Learning what a helicase fragment asks of a two-helix minibinder

The target is an ATP-dependent DNA helicase from Corynebacterium, possibly one domain of it.
Target sequence: MACMFRSDSVSEAAILANSCLLVVAELFETTLLHYGAMREDELDFIIQALRSIEAGATADSLESEILDFKEDPAVHPRNRNPDASLIEFLIDEAVCFSNADNGNAFIVLGVADKKSGPEAFTGTQRELDWLIRKIFEGTQPNIHVEADELEWCGARLIVLRVPRGITLYQRPKGQASKRVDLTPVR
The binder is a 68-residue minibinder, and its starting sequence is the first reference: SNFFIKLVKLYLKLKKLQKQAKILNEKEESGEIGEEFDKEMYKLTAKLNKLADEFKKAKKEHEKKKKQ

Predicted starting complex, target first:
């Protein structure tokens, strides 16, 4: 483009489209901020991880200080205690994430951690309120996670957001040995 | 609750339209403007208006469920 020949024409159609784009983007950002459990950058982070798995990464290769994946053990018919196994894992991870002091952390339920491609999304049928309650009841101090569902590759997923803790968390002991395990879990 | 599923689906539609807008804006910067360009921009505007309506409807339905 020559400097002395540069056109100053501006398309009215382009002005309208770009103005509409800004309005819709602001509507989404405002809605997510008001109603959502996560920020837009956190949603993008989760979406990018899911796209990477679909494209060939394994979920365990994407795990980090703020991101973990878990397959719902109920999808395996040989699992004798899928509810207890799942809740035990989620409590341990929630405690670990809250103690790690890395800001909000996420657990994505319904993903096989050692598979890749669409087959990795094995899904979950868990109820959000049940997961929230079980983690709350199983942590000391009580950890209040937020839960949202996603659909990816035809599978129902659940995203749990574990808030940053400001104290040491652990799982409660049974009534007889309630204070024995006060050491931090990492 | 299927609100977040709907929200994510609408967000993915927005991301696709943002990508299309970027391509068209790059054509305008290179001087590729005219009747066909304007047609594509008006089509993009129509898709954005439809997406905004879907977004507002989903938000309104979610608000009704919160009150119940």
């Amino acid at each position: 483009m020559a400097c002395m020949f540069r056109s100053d024409s501006v398309s009215e159609a382009a002005i309208l489209a770009n103005s509409c784009l800004l309005v819709v983007a602001e509507l989404f950002e405002t809605t997510l901020l008001h109603y959502g459990a996560m920020r837009e950058d956190e949603l993008d982070f989760i979406i990018q991880a899911l796209r990477s798995i679909e494209a060939g990464a394994t979920a365990d290769s994407l795990e980090s200080e703020i991101l973990d994946f878990k397959e719902d053990p109920a999808v395996h018919p040989r699992n004798r205690n899928p509810d207890a196994s799942l809740i035990e894992f989620l409590i341990d991870e929630a405690v670990c994430f809250s103690n790690a002091d890395n800001g909000n952390a996420f657990i994505v339920l319904g993903v096989a951690d050692k598979k890749s491609g669409p087959e990795a999304f094995t899904g979950t049928q868990r109820e959000l309120d049940w997961l929230i309650r079980k983690i709350f009841e199983g942590t000391q101090p009580n950890i209040h996670v937020e839960a949202d569902e996603l659909e990816w590759c035809g599978a129902r997923l659940i995203v749990l957001r574990v808030p940053r803790g400001i104290t040491l968390y652990q799982r409660p002991k049974g009534q007889a040995s309630k204070r024995v395990d006060l050491t931090p879990v990492r | 609750s299927n609100f977040f599923i709907k929200l994510v689906k609408l967000y993915l539609k927005l991301k696709k339209l943002q990508k299309q807008a970027k391509i068209l804006n790059e054509k305008e910067e290179s001087g590729e403007i005219g009747e066909e360009f304007d047609k594509e921009m008006y089509k993009l505007t129509a898709k954005l208006n439809k997406l905004a309506d879907e977004f507002k409807k989903a938000k309104k339905e979610h608000e009704k469920k919160k009150k119940q």
All structures and effects on binding here are computed, reasonable guesses from a prediction model rather than measured results.

What happens when the mutant F3G/F4R/Y11W changes three aromatic residues on the binder's first helix?

Prediction: the combination is expected to hurt binding badly, so the reference stays. In the reference, binder Phe3 rests against target Tyr35, and Phe4 covers target Leu32, Met38, Asp148 and Leu150. Gly3 has no side chain to replace the first contact. Arg4 gains a salt bridge with target Asp148 and a hydrogen bond to the backbone of Met38, but leaves Leu32 and Leu150. Trp11 keeps Phe28 and Glu40 yet loses Tyr11's hydrogen bonds to Glu40 and Asp44. A likely reason is that the new polar contacts do not repay the lost apolar ones, though the three effects cannot be separated.

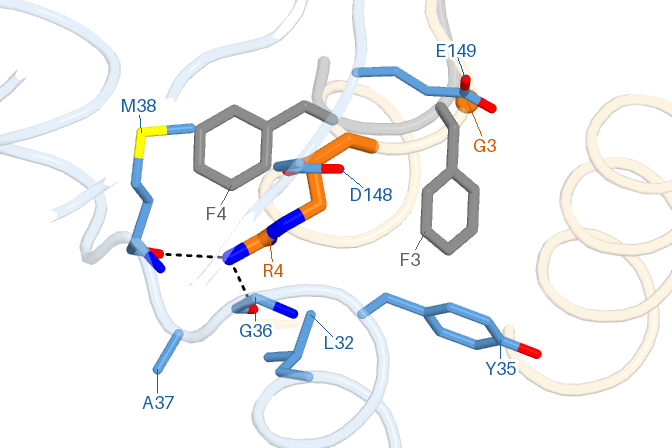
Close-up of F3G and F4R with the old binder laid onto the new pose, old side chains gray, new ones orange and target residues blue, among them Leu32, Tyr35, Met38 and Asp148. These views use one predicted model apiece and draw its polar contacts as dashes; the discussion ignores those that don't recur across predictions.

Does the mutant S1K/F4E, at the binder's first residue and early in helix 1, fare any differently?

Prediction: the effect is strongly negative, and neither substitution is kept. Binder Ser1 only grazes target Glu149, so little is lost there. Phe4 gives up its contacts with target Leu32, Met38, Asp148 and Leu150, and the model offers no reliable placement for Glu4 or Lys1. Glu4 probably suits this site poorly, because it brings negative charge to a partly apolar surface that also holds acidic Asp148.

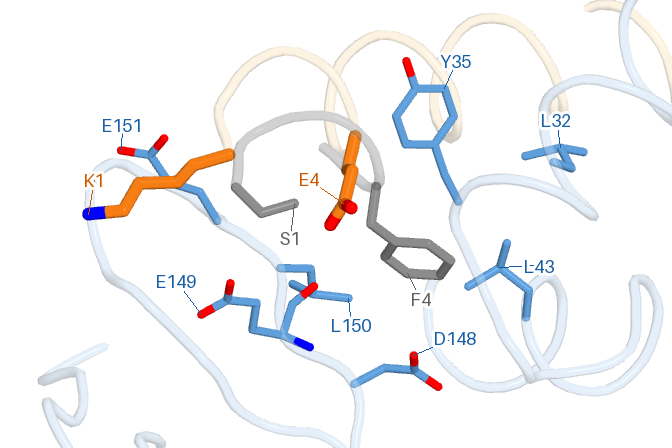
Close-up of F4E and S1K, with target residues including Leu32, Asp148, Glu149 and Leu150.

How does the mutant I33M/L48M/K56R do, with one substitution in the loop between the helices and two on helix 2?

Prediction: this one is deleterious, and the reference is unchanged. Binder Leu48 sits against target Cys20, Leu21 and Val24; Met48 keeps the first two but drops Val24. Arg56 gains a contact with target Leu27, while residue 33 has little to do with the target in either form. Elsewhere, binder Asn25 loses its hydrogen bond to target Asn18. Met is apolar like Leu, so polarity is not the issue at position 48; the lost Val24 contact may matter, but no single substitution can be blamed.

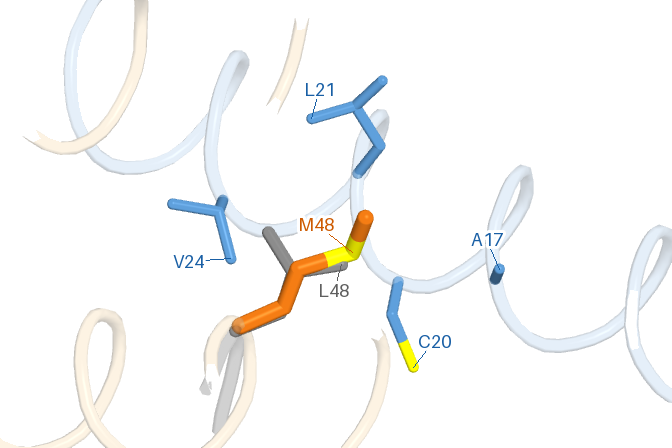
Close-up of L48M, with target Ala17, Cys20, Leu21 and Val24.

What does the mutant L12T/M41Q do, placing a smaller polar residue on helix 1 and an amide on helix 2?

Prediction: the modelled interaction gets much weaker, and the reference stands. Binder Leu12 contacts target Ile47, whereas Thr12 merely skims Arg51. Gln41 touches the same target residues as Met41 did, Ala13 and Ala14. Both changes put polar groups where apolar ones had been, which plausibly costs affinity even when, as at position 41, the list of neighbors is unchanged.

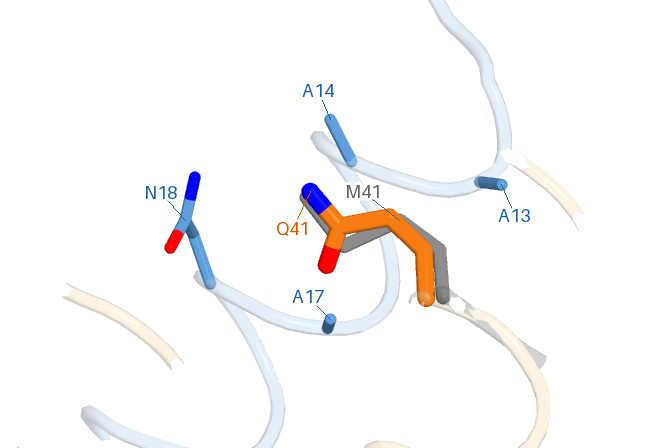
Close-up of M41Q, with target Ala13, Ala14, Ala17 and Asn18.

Can the mutant F4Y/L7V/T45V, with two substitutions on helix 1 and one on helix 2, hold the interface?

Prediction: predicted affinity falls sharply, so all three are dropped. Tyr4 abandons the target residues Phe4 used and turns to Tyr35, Gly36 and Leu43. Val7 contacts target Phe28 and Leu32, and Val45 still meets Leu16 and Ala17 but without Thr45's hydrogen bond to the backbone of Ala17. Binder Lys9 also loses its salt bridge with target Glu151. Tyr4 remains aromatic, so an aromatic ring alone does not seem enough at position 4; the added hydroxyl may be unwelcome there.

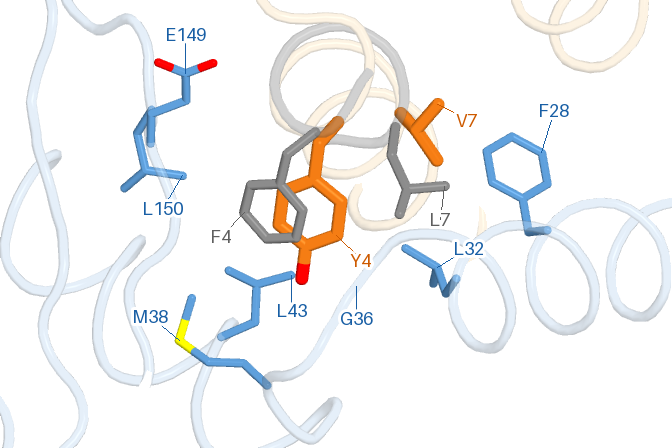
Close-up of F4Y and L7V, with target residues including Phe28, Leu32, Met38 and Leu150.

What follows from the mutant M41F/K59E, both on helix 2?

Prediction: the pair is expected to help, and it becomes the new reference. Phe41 keeps Met41's contacts with target Ala13 and Ala14 and adds Ala17. At position 59, Lys already lies against target Tyr35; Glu59 does too, and gains a hydrogen bond to it. The larger apolar surface of Phe41 is a plausible source of the gain, as is the new hydrogen bond, but the two arrive together.

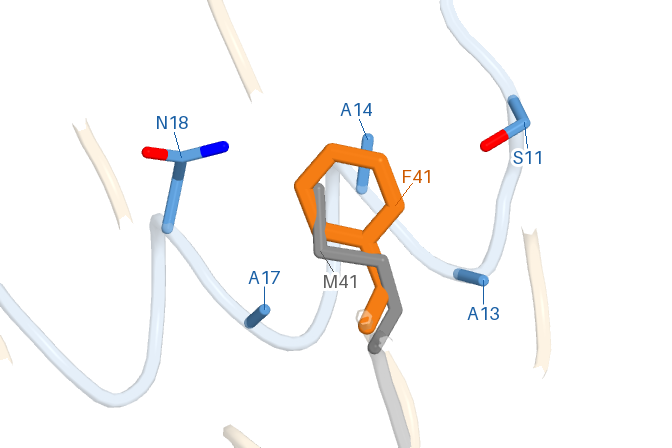
Close-up of M41F, with target Ser11, Ala13, Ala14, Ala17 and Asn18.

Starting from that reference, what does the mutant I5T/K64R do, near the start of helix 1 and toward the end of helix 2?

Prediction: the effect is positive, and both substitutions are carried forward. Binder Ile5 contacts target Glu149 and Leu150; Thr5 exchanges these for a hydrogen bond to the backbone of Glu151. Residue 64 has no lasting target contact as Lys or Arg. Binder Val8 gains target Ile47, although Lys9 loses its salt bridge with Glu151. A small polar side chain probably suits position 5 because it can pair with the exposed backbone of the strand.

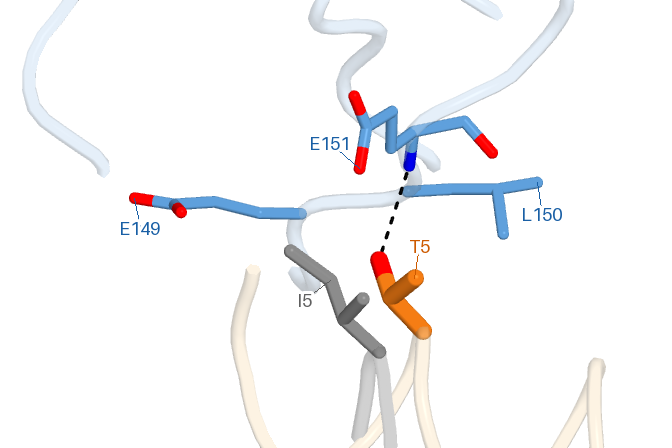
Close-up of I5T, with target Glu149, Leu150 and Glu151.

Would large aromatic rings serve better, as in the mutant F3W/L48W/H62W, with one on helix 1 and two on helix 2?

Prediction: they are expected to hurt severely, and the reference holds. Binder Phe3 and His62 both lie against target Tyr35, and Leu48 contacts Cys20, Leu21 and Val24. The model gives no trustworthy position for any of the three Trp residues, so their new contacts cannot be read. Trp48 may simply be too bulky for a place that Leu fills, but the substitutions are not tested apart.

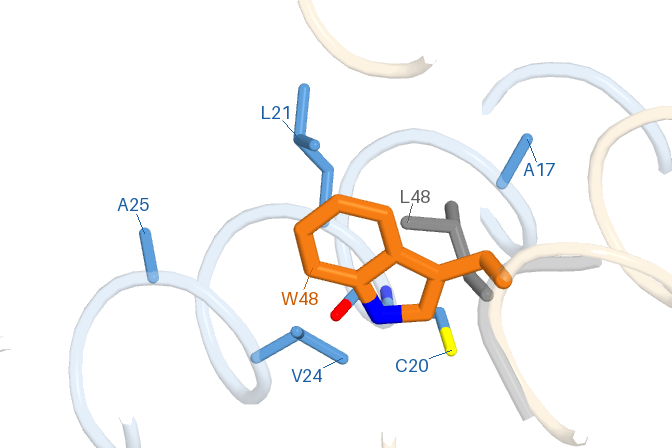
Close-up of L48W laid onto the earlier design's pose, with target Ala17, Cys20, Leu21, Val24 and Ala25.

What does the mutant N25D/F55I do, with an acid on helix 1 and a branched aliphatic on helix 2?

Prediction: the outcome is strongly deleterious, and the reference remains. Binder Asn25 hydrogen-bonds to target Asn18, while Phe55 covers Val24, Leu27 and Phe28. Neither replacement is placed with confidence. Ile is still apolar, so a loss of greasy character does not explain the result; the contacts cannot say which substitution does the damage.

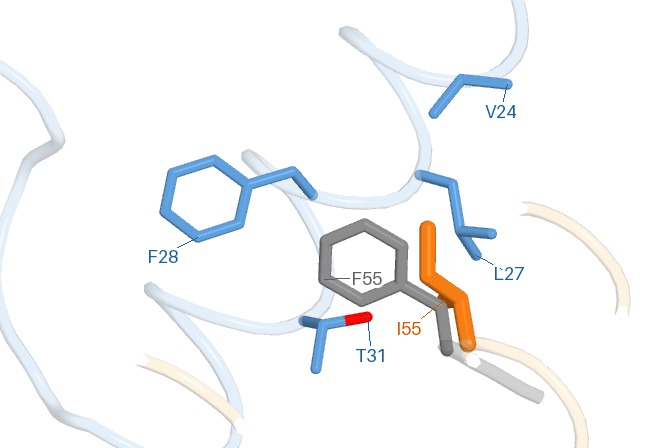
Close-up of F55I laid onto the earlier design's pose, with target Val24, Leu27, Phe28 and Thr31.

How does the mutant K9L/L48Y fare, swapping a charge for an apolar residue on helix 1 and Leu for Tyr on helix 2?

Prediction: the modelled interaction weakens greatly, and neither substitution is adopted. Binder Lys9 is only marginally near target Glu151, and Leu9 finds no stable partner. Tyr48 keeps target Cys20 and Leu21, gains Ala17 and loses Val24, while neighboring binder Leu44 loses its own hold on Ala17. The larger, more polar Tyr48 probably disturbs this apolar stretch.

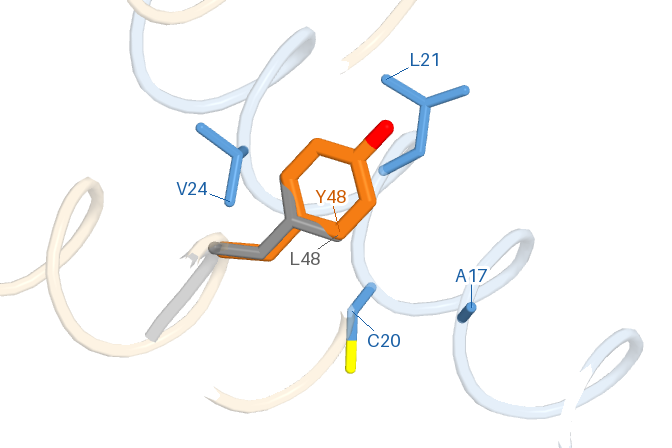
Close-up of L48Y, with target Ala17, Cys20, Leu21 and Val24.

What if the mutant F4R/L7H/G31E adds polar or charged groups at two helix 1 positions and in the loop?

Prediction: predicted affinity drops steeply, and the reference is retained. Binder Phe4 contacts target Met38, Asp148 and Leu150, Leu7 contacts Thr31, and Gly31 is just within reach of Met4. None of the new side chains has a dependable pose. Losing apolar surface at positions 4 and 7 is a reasonable explanation, though the share of each is unknown.

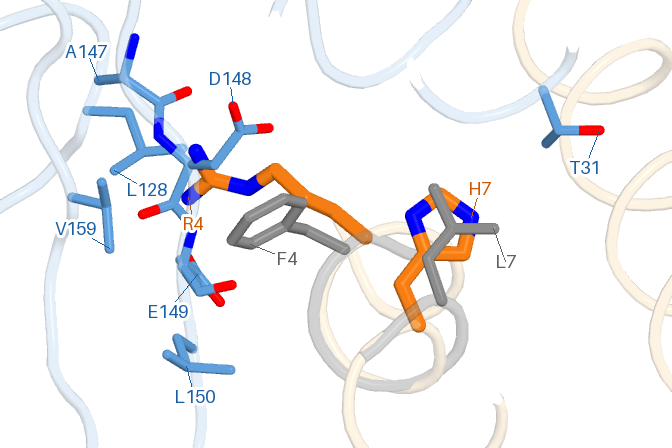
Close-up of F4R and L7H laid onto the earlier design's pose, with target residues including Thr31, Asp148, Glu149 and Leu150.

Does the mutant D38N/E63W, on helix 2, shift the balance?

Prediction: it is essentially neutral, so the reference is kept. Asn38 contacts target Ala13 just as Asp38 does. Glu63 gives up its hydrogen bond and contact with target Tyr35, and Trp63 only brushes His34. One possible reason for the tolerance is that binder Glu59 also bonds to Tyr35, making Glu63 partly redundant.

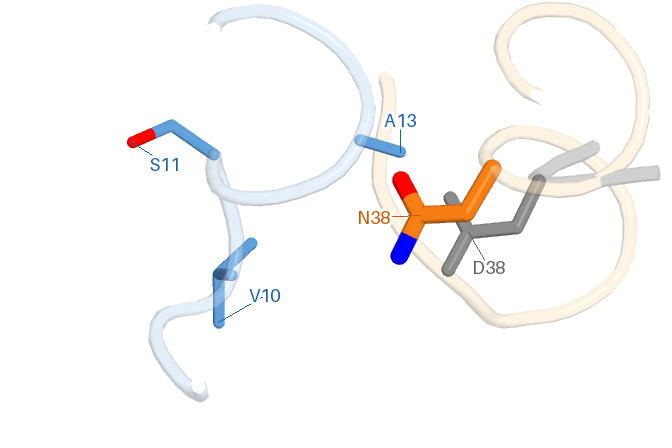
Close-up of D38N, with target Val10, Ser11 and Ala13.

What does the mutant F3E/L51F bring, with an acid on helix 1 and a ring on helix 2?

Prediction: it is expected to hurt, and the reference does not move. Binder Phe3 loses target Tyr35, and Glu3 finds no settled contact. Phe51 still meets Val24, as Leu51 does, but binder Leu14 loses that same residue and Tyr11 loses Ile47. Replacing an apolar ring with a charge at position 3 may contribute, although L51F is not cleared.

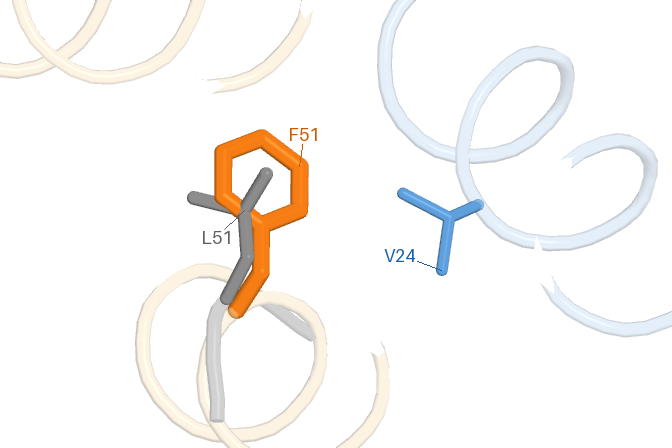
Close-up of L51F, with target Val24.

Is a hydroxyl needed on helix 1, and a ring on helix 2, when the mutant Y11F/Y42E removes both?

Prediction: the effect is neutral, and the reference continues. Phe11 keeps target Phe28, Glu40, Leu43 and Asp44 but loses Ile47 and the hydrogen bonds to Glu40 and Asp44. Glu42 no longer contacts target Ala13 and Leu16. These losses look costly on paper, and the contacts do not explain why they leave the prediction level.

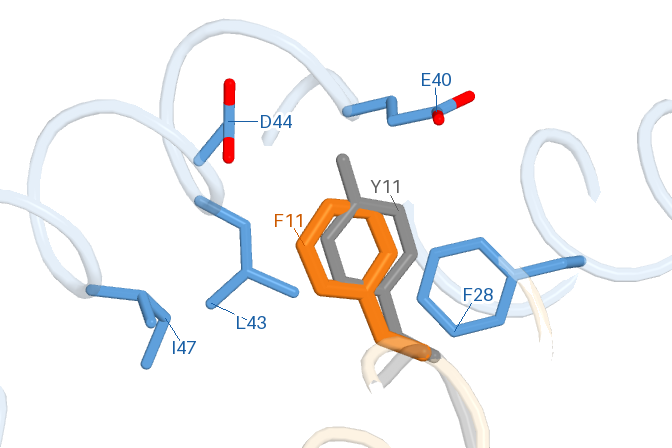
Close-up of Y11F, with target Phe28, Glu40, Leu43, Asp44 and Ile47.

What becomes of the mutant Q18L/E59W, with Leu on helix 1 and Trp on helix 2?

Prediction: predicted affinity is about the same, so neither is taken up. Leu18 contacts target Leu21 exactly as Gln18 does. Trp59 loses Glu59's hydrogen bond to target Tyr35 but still rests on that residue and adds Thr31 and His34. The wider aromatic contact may offset the missing hydrogen bond.

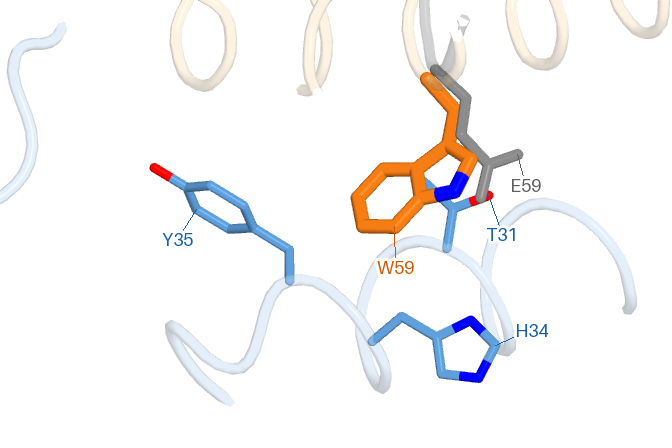
Close-up of E59W, with target Thr31, His34 and Tyr35.

Can the mutant N25Q/D38W improve matters with a longer amide on helix 1 and a large ring on helix 2?

Prediction: it is strongly deleterious, and the reference survives. Gln25 loses the hydrogen bond to target Asn18 even though it keeps the amide, so its extra length may be the problem. Trp38 holds target Ala13 and adds Val10, but nearby binder Phe41 loses Ala14 and Tyr42 loses Ala13. Trp38's bulk could be responsible for that.

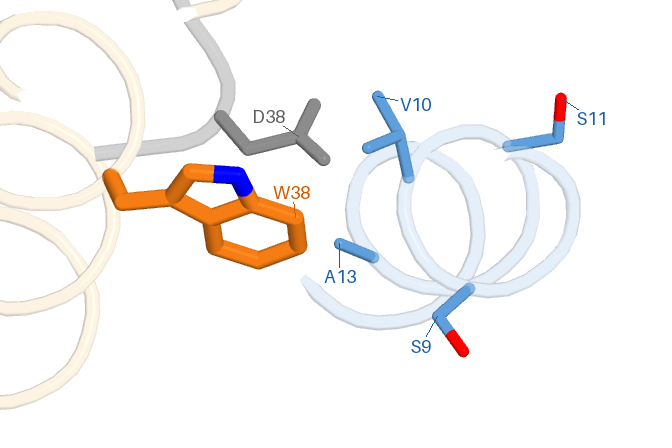
Close-up of D38W, with target Ser9, Val10, Ser11 and Ala13.

Finally, what does the mutant E28A/N49R/F55M do, with one substitution late in helix 1 and two on helix 2?

Prediction: the combination is beneficial and becomes the reference. Ala28 gives up Glu28's hydrogen bonds to target Ser11. Arg49, like Asn49, stays at the edge of target Cys20, and also comes near Leu16. Met55 keeps Leu27 and Phe28 but leaves Val24. The listed contacts mostly shrink, so they do not account for the gain.

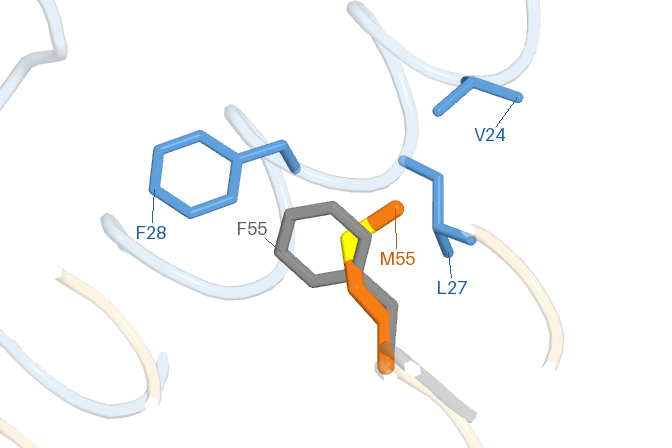
Close-up of F55M, with target Val24, Leu27 and Phe28.

This last reference is the overall best, with a large predicted improvement over the start. It carries I5T, E28A, M41F, N49R, F55M, K59E and K64R.
Final sequence: SNFFTKLVKLYLKLKKLQKQAKILNEKAESGEIGEEFDKEFYKLTAKLRKLADEMKKAEKEHERKKKQ

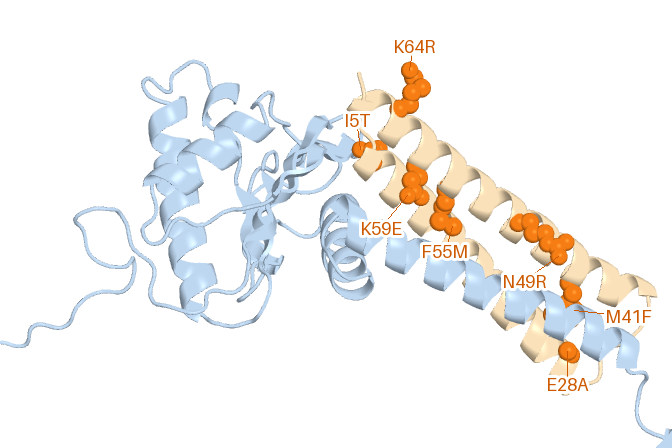
The whole final complex, target pale blue and binder pale orange, with side chains that differ from the start as orange spheres.

Taken together, the predictions favor an apolar binder face against the target's helices. Position 4 carries much of it: Phe is favored beside target Met38, Asp148 and Leu150, and every mutant with Arg, Glu or Tyr there does badly. Position 48 favors Leu against Cys20, Leu21 and Val24; mutants with Met, Tyr or Trp all lose. Phe3 is best left facing Tyr35, since Gly, Trp and Glu appear only in losing mutants. Position 41 favors a large apolar residue near Ala13, Ala14 and Ala17, and position 55 seems to accept Met but perhaps not Ile; both lessons come from combined substitutions.

Polar groups pay in selected places. Thr5 suits the backbone of Glu151, and Asn25 is worth keeping for Asn18, as mutants with Asp or Gln fail. Around Tyr35, Glu59 is favored over Lys, though Trp is tolerated there and at position 63. The things to avoid are charge at position 4, bulk at position 48, and the assumption that any added contact, even a salt bridge, makes up for lost apolar cover.